The target is a DUF861 domain-containing protein from a Methylococcales bacterium.

Target sequence: MSKITIEHNPSEERLNELGVSSWEIWEKEISKFPIDFDETECAYVLDGEILVTPKGEEPVRIVAGDLVSFHAGLDSQWEVVKPLRKHYSYAFPNGI

Starting nanobody, numbered sequentially along the chain: EVQLVESGGGLVQAGGSLRLSCVASGISVRGKNIAWYRQPPGNERDWVATIGAANLYYADSVKGRFTVSRDNAKNTLYLQMNSLEPEDTATYYCWDVRRDIWGQGTLVTVSS

Modelled complex:
């Protein structure tokens, strides 16, 4: 049932092995919006803070240094609490 | 180049209806999370509704009055607005959630 997987503060070597520095960048100002996922998105948060609330579940707090998988089928509410900057990739359909 | 272009705004009497269009180019709208926002005169942009990959989302203020839909063949999103009130007066924007791309907006004025 959990559609969000978090690895906190992975090593630089792990990030290099995954190729995170070559992933696209996404930024978002303080805001609230719903979003669902039909494909798994993997993200590494460079700066900022979000609360992601899967429908019917408790909020998950995600901050700089988190390597996150938003798995396919996630139906969620996002709240950007501090302006967000993250890498993202769809190259990992089963997550990291 | 990805673009979103809104149209269909205009002047309408309270209680009336309008349908807004958001035509996309450079991307397919199929399966995308695309939102409608509005900016009342002198105010910040407010979220109105989102059509997601599998789900529809509405702000409480528009539930039962507004409907979002998608026509993949025309690569277009629609916002059907019924029972319009003067408080719905705003410039309406569509927004591609993941690409963070905004249209230029279309003005809706609801007169009492």
């Amino acid at each position: 049932m959990s559609k969000i997987t978090i690895e906190h503060n992975p090593s630089e070597e792990r990030l290099n092995e995954l190729g995170v520095s070559s992933w696209e960048i996404w930024e978002k100002e303080i805001s609230k919006f719903p979003i669902d996922f039909d494909e798994t998105e993997c993200a590494y948060v460079l700066d900022g803070e979000i609360l992601v609330t899967p429908k019917g579940e408790e909020p998950v707090r995600i901050v700089a240094g988190d390597l996150v998988s938003f798995h396919a089928g996630l139906d969620s509410q996002w709240e950007v609490v501090k302006p967000l900057r993250k890498h993202y990739s769809y190259a990992f359909p089963n997550g990291i | 180049e990805v673009q979103l272009v809104e149209s269909g705004g205009g002047l309408v009497q309270a209680g009336g209806s309008l349908r807004l269009s958001c035509v996309a180019s450079g991307i397919s709208v199929r399966g995308k999370n695309i939102a409608w926002y509005r900016q009342p005169p002198g105010n910040e942009r407010d979220w109105v509704a989102t059509i997601g990959a599998a789900n529809l989302y509405y702000a409480d203020s528009v539930k039962g009055r507004f409907t979002v839909s998608r026509d993949n063949a025309k690569n277009t999103l629609y916002l059907q607005m019924n029972s319009l009130e003067p408080e719905d007066t705003a410039t309406y924007y569509c927004w591609d959630v993941r690409r963070d791309i905004w249209g230029q907006g279309t003005l809706v004025t609801v007169s009492s």

All structures and binding effects described here are computed predictions, not laboratory measurements.

What does N55→I/Y57→K do to the starting design? In the binder's CDR2, N55 hydrogen-bonds to target D36, while Y57 rests against target P34 and hydrogen-bonds to target D75.

Result: The pair is predicted to impair binding severely, and no reliable complex emerges. Losing a polar amide and an aromatic ring could both matter, but their effects cannot be separated here.

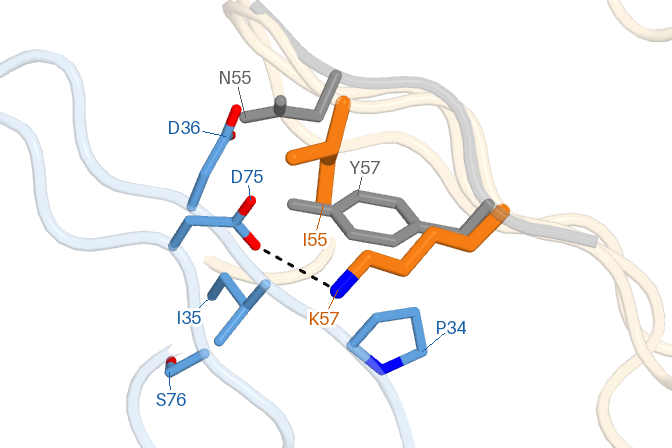
N55→I/Y57→K near target P34, D36 and D75, with old side chains gray, new ones orange and target residues blue. Throughout, dashed lines are the polar contacts of just the one model drawn; some don't hold up in repeat predictions, and the text doesn't count them.

How does A53→K fare? This CDR2 alanine touches target D38, and its backbone hydrogen-bonds to target D36.

Result: The design comes out far behind in the prediction, with no dependable placement on the target. Lysine beside two aspartates looks attractive, and the contacts do not explain the loss.

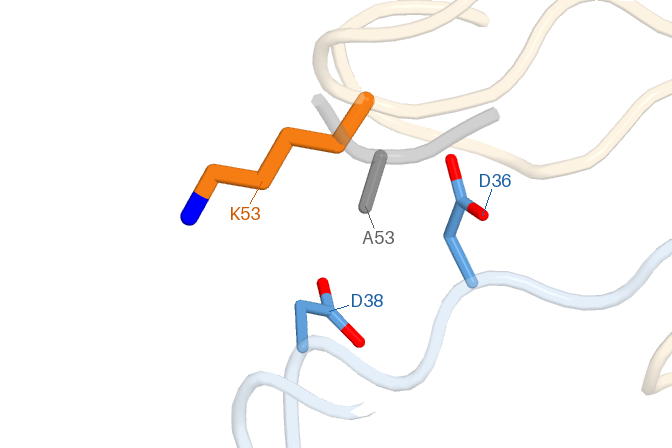
A53→K beside target D36 and D38.

What happens with G52→S, at a CDR2 glycine that only grazes target D36?

Result: The mutation is expected to hurt. Serine hydrogen-bonds to target D36 and some neighbors gain contacts, but binder N33 and A53 each lose a hydrogen bond to that aspartate. The rearrangement may cost more than it returns.

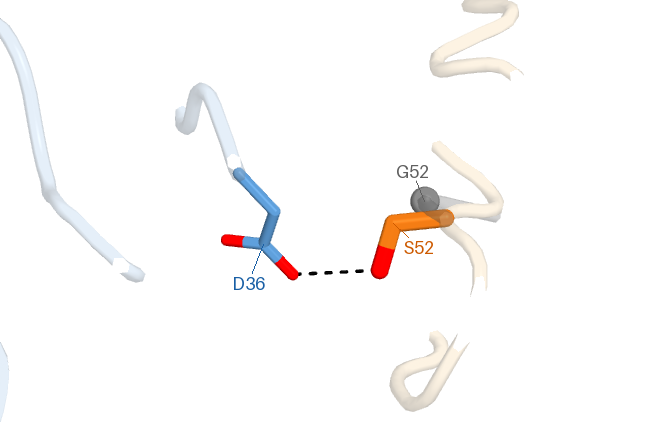
G52→S next to target D36.

What about R98→H in CDR3? The arginine's backbone hydrogen-bonds to target W26, and the residue both leans on and hydrogen-bonds to target Y90.

Result: This is predicted to improve binding, and it becomes the working design. Histidine keeps a hydrogen bond to target Y90, nestles against target I35 and F37, and bonds to the backbone of target D36. A compact ring with polar nitrogens seems to suit this partly hydrophobic patch.

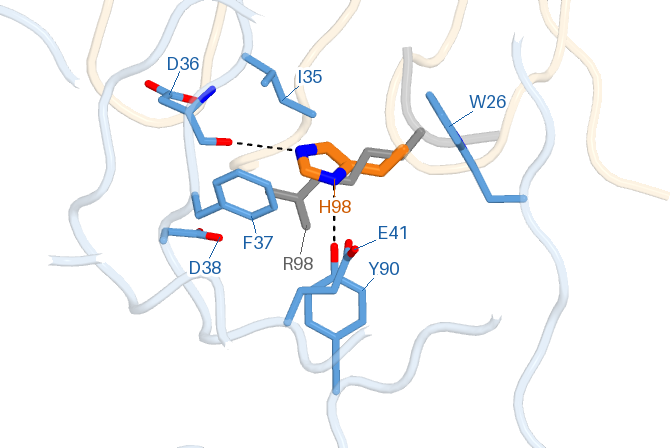
R98→H among target W26, I35, D36, F37 and Y90.

With H98 in place, what does V97→I bring? The binder's valine lies against target F33 and I35, with a backbone hydrogen bond to target W26.

Result: It comes out behind in the prediction. Isoleucine keeps the same partners, and binder H98 adds contact with target Y90, so the contacts offer no clear explanation.

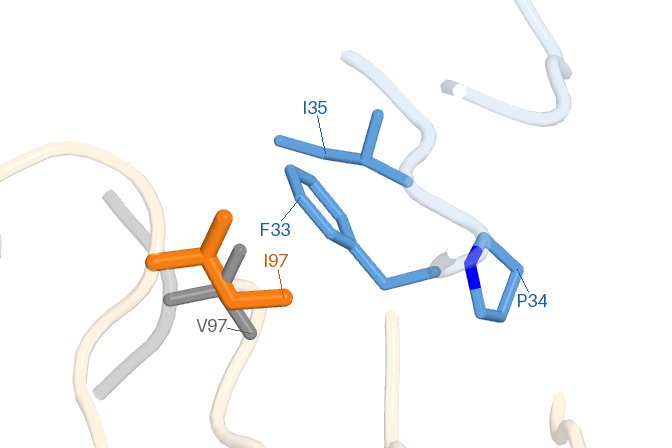
V97→I alongside target F33, P34 and I35.

How does A53→H compare with the working design, whose alanine still touches target D38 and makes a backbone bond to target D36?

Result: Histidine is predicted to impair binding. It preserves both interactions and adds none, which leaves the cause of the decline unclear.

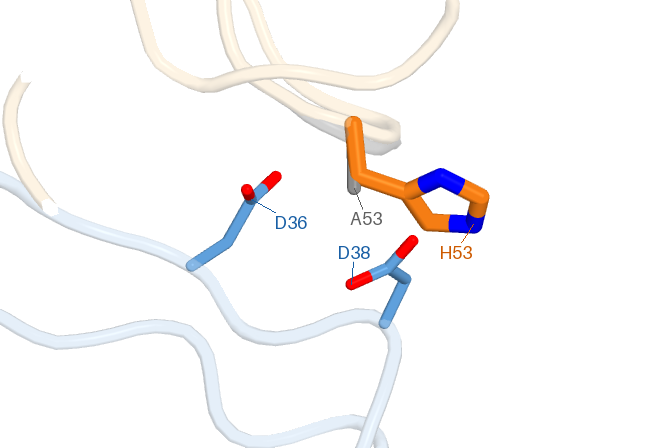
A53→H beside target D36 and D38.

What follows from T50→S/A54→P in CDR2? Binder T50 only brushes target P34, while the backbone of binder A54 hydrogen-bonds to target D36.

Result: The pair is expected to hurt badly, and the binder's position becomes uncertain. Proline lacks a backbone NH and restricts loop shape, so it may disrupt the bonding to target D36, though the serine could contribute too.

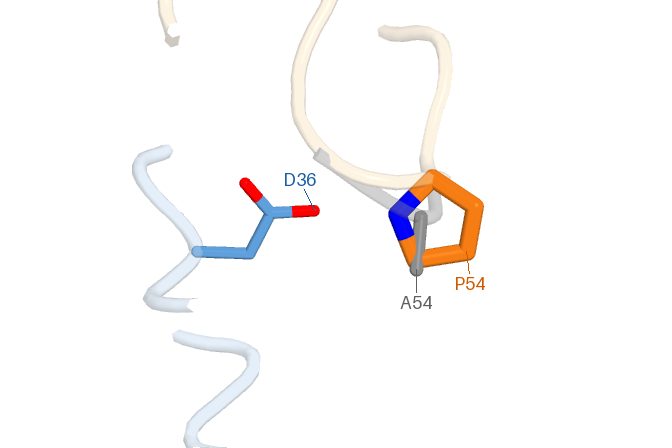
A54→P near target D36.

What is the effect of Y57→E? In the working design, this tyrosine covers target P34 and hydrogen-bonds to target D75.

Result: The prediction puts this design behind. Glutamate still touches target P34 but loses the bond to D75, and binder N55 trades a bond to target D36 for one to D75. Negative charge probably sits poorly near these aspartates.

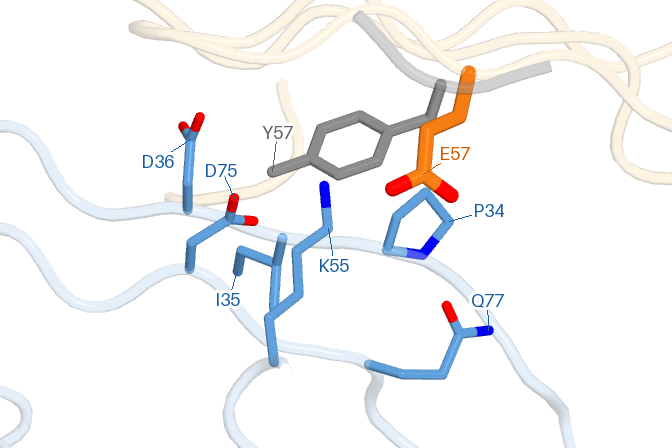
Y57→E with target P34, D36, K55 and D75.

What if the mutation is T50→F, putting a ring where the binder's threonine scarcely reaches target P34?

Result: It is predicted to impair binding. Phenylalanine contacts target P34, I35 and D36, and binder N55 gains bonds to target K55 and D75. However, binder N33, A53 and A54 each lose a hydrogen bond to target D36, suggesting that the bulky ring disturbs this network.

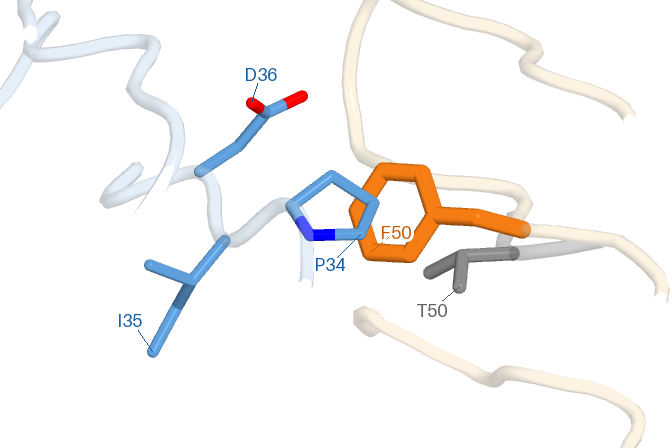
T50→F against target P34, I35 and D36.

Where does G31→T/N55→S lead? G31, in the binder's CDR1, has only marginal contact with target D38, while binder N55 bonds to target D36 through both backbone and side chain.

Result: The design falls far behind in the prediction, without a convincing bound arrangement. Serine may be too short to replace the asparagine's bonding, although this pair does not isolate it.

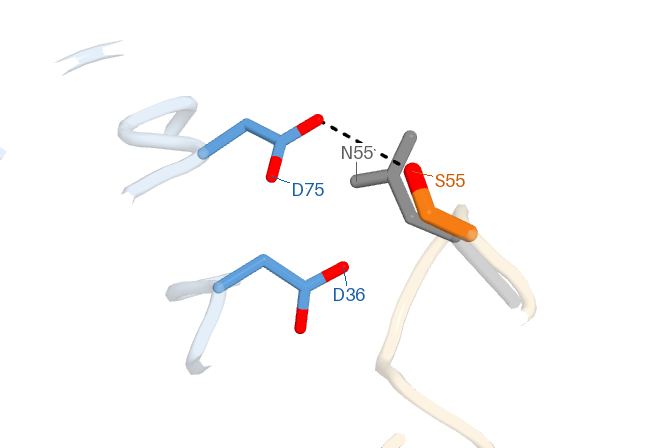
N55→S near target D36 and D75.

And what of G31→T/A54→K? The binder's glycine skims target D38, and its alanine makes a backbone hydrogen bond to target D36.

Result: Together they are expected to hurt. Threonine finds no lasting contact, lysine keeps the backbone bond, and binder K32 gains salt bridges to target D38 and E39. These apparently favorable contacts do not account for the outcome.

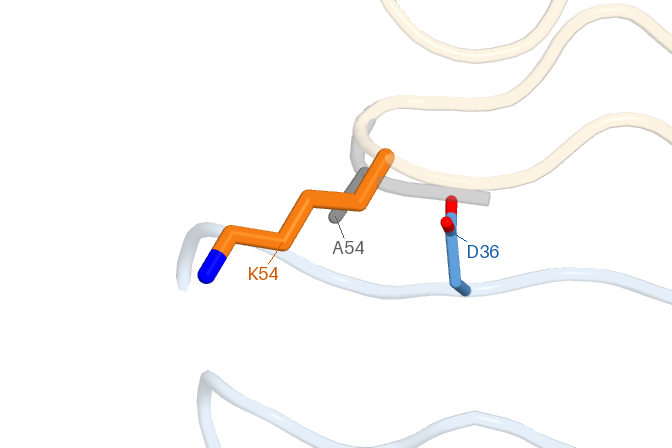
A54→K beside target D36.

What does G52→S do in the working design, which carries H98? The binder's glycine again makes only slight contact with target D36.

Result: This time it comes out ahead in the prediction and is carried forward. Serine hydrogen-bonds to target D36, and binder N33 and A53 lose bonds as before. Now, though, binder framework residue Y37 bonds to target K28, and binder W47 meets target F33. Only H98 distinguishes the two backgrounds, so it may seat the binder in a way that lets serine pay off.

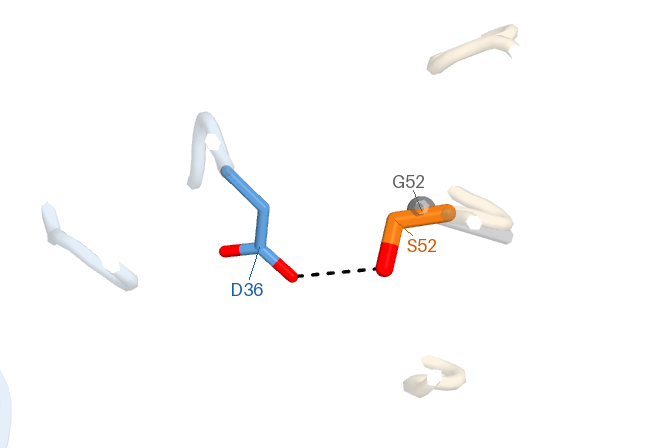
G52→S next to target D36.

How does Y57→F, which removes a hydroxyl, play out? The binder's tyrosine now lies against target P34 and D36 and hydrogen-bonds to the latter.

Result: The mutation is predicted to impair binding greatly. Phenylalanine retains only the contact with target P34, implying that this position needs the hydrogen-bonding hydroxyl and that a ring alone is insufficient.

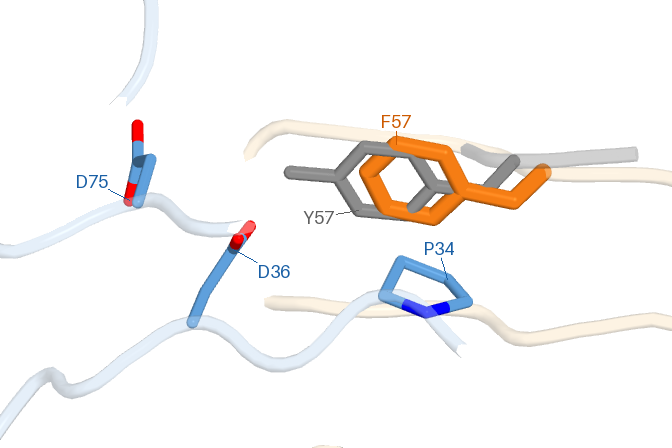
Y57→F with target P34, D36 and D75.

What comes of T50→I/A53→K? In the working design, T50 makes only glancing contact with target P34, as does A53 with target D38.

Result: The pair is expected to help, and both mutations join the working design. Isoleucine settles against target P34, lysine forms a salt bridge with target D38, and binder W47 bonds to the backbone of target K32. Hydrophobic contact and charge pairing are both plausible causes, and neither can take sole credit. Lysine alone fared very poorly in the starting design, so its effect apparently depends on the surrounding sequence.

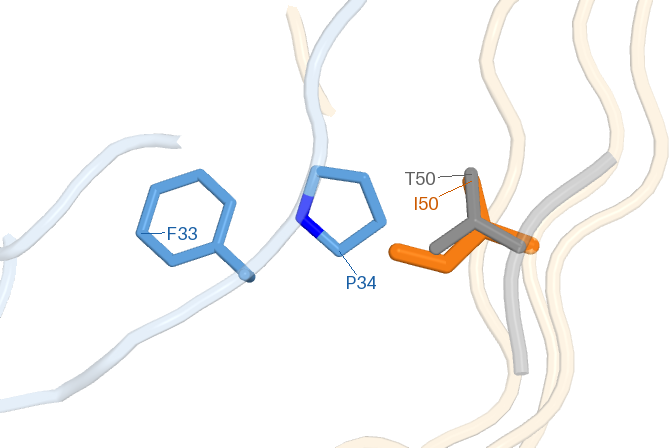
T50→I beside target F33 and P34.

What does N55→D change, given that the binder's asparagine now hydrogen-bonds to both target D36 and D75?

Result: It lands far behind in the prediction, with no trustworthy binding geometry. Aspartate has nearly the same shape, but it replaces a hydrogen-bond donor with a negative charge that both target carboxylates probably repel.

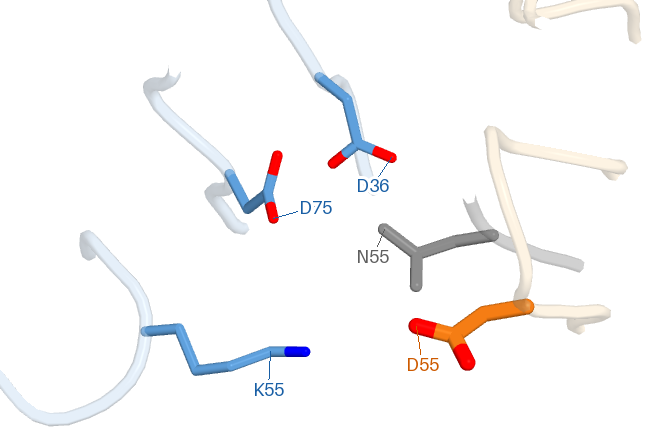
N55→D among target D36, K55 and D75.

How does Y57→K/D100→E turn out? Binder Y57 contacts target P34 and bonds to target D36, while D100 in CDR3 touches target W26 and bonds to the backbone of target E27.

Result: The combination is predicted to impair binding sharply, and the complex cannot be modelled with confidence. Losing tyrosine is the likelier cause, given the other replacements there, but the glutamate is never tested alone.

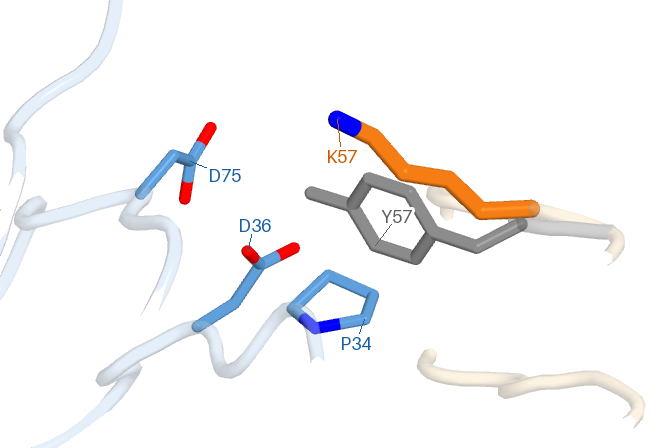
Y57→K, laid onto the earlier design's pose, near target P34, D36 and D75.

What about D100→S, replacing the binder aspartate that meets target W26 and the backbone of target E27?

Result: Predicted binding is essentially unchanged, and the working design keeps D100. Serine loses the hydrogen bond and hardly reaches target W26, which suggests that those contacts contribute little.

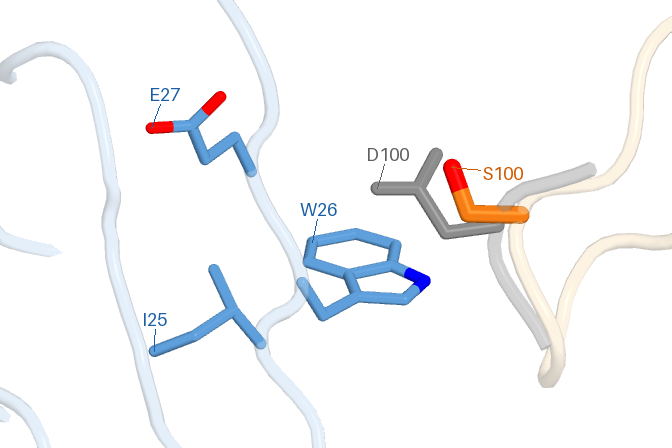
D100→S near target I25, W26 and E27.

The best design overall carries T50→I/G52→S/A53→K/R98→H. It comes out far ahead of the starting nanobody in the prediction, with a confidently modelled interface.

Final sequence: EVQLVESGGGLVQAGGSLRLSCVASGISVRGKNIAWYRQPPGNERDWVAIISKANLYYADSVKGRFTVSRDNAKNTLYLQMNSLEPEDTATYYCWDVHRDIWGQGTLVTVSS

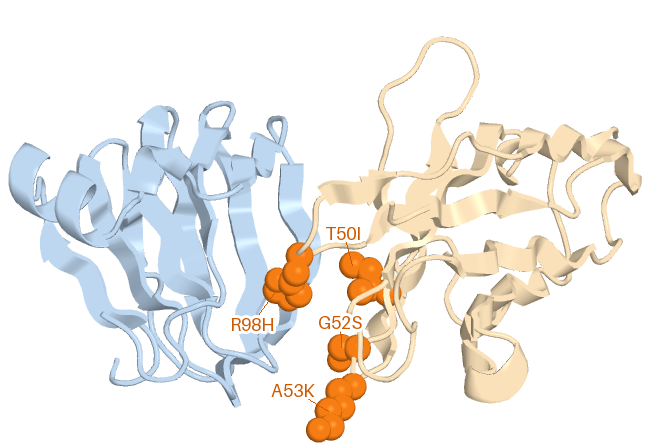
The whole final complex, with the target pale blue, the binder pale orange and side chains that differ from the start as orange spheres.

So what does this target want from a binder? The predictions favor hydrogen-bond donors around target D36, supplied by binder S52, N55 and Y57, with binder N33 holding its backbone. Tyrosine at 57 and asparagine at 55 look especially important, since every design replacing either falls behind. Beside this network, the predictions favor a medium-sized hydrophobic residue at binder position 50 against target P34, together with lysine at 53 facing target D38.

The target's nonpolar F33, I35 and F37 are met by binder W47, W95, V97 and H98. Valine is preferred to isoleucine at 97, and histidine at 98 combines ring contact with hydrogen bonding. Binder position 100 tolerates serine.

The predictions argue against acidic residues at binder positions 55 and 57, bulky rings at 50 and 53, and possibly proline at 54. They also warn against judging a mutation by added contacts or by a single background: binder S52 is favored only once H98 is present, and K53 only in the company of I50, S52 and H98.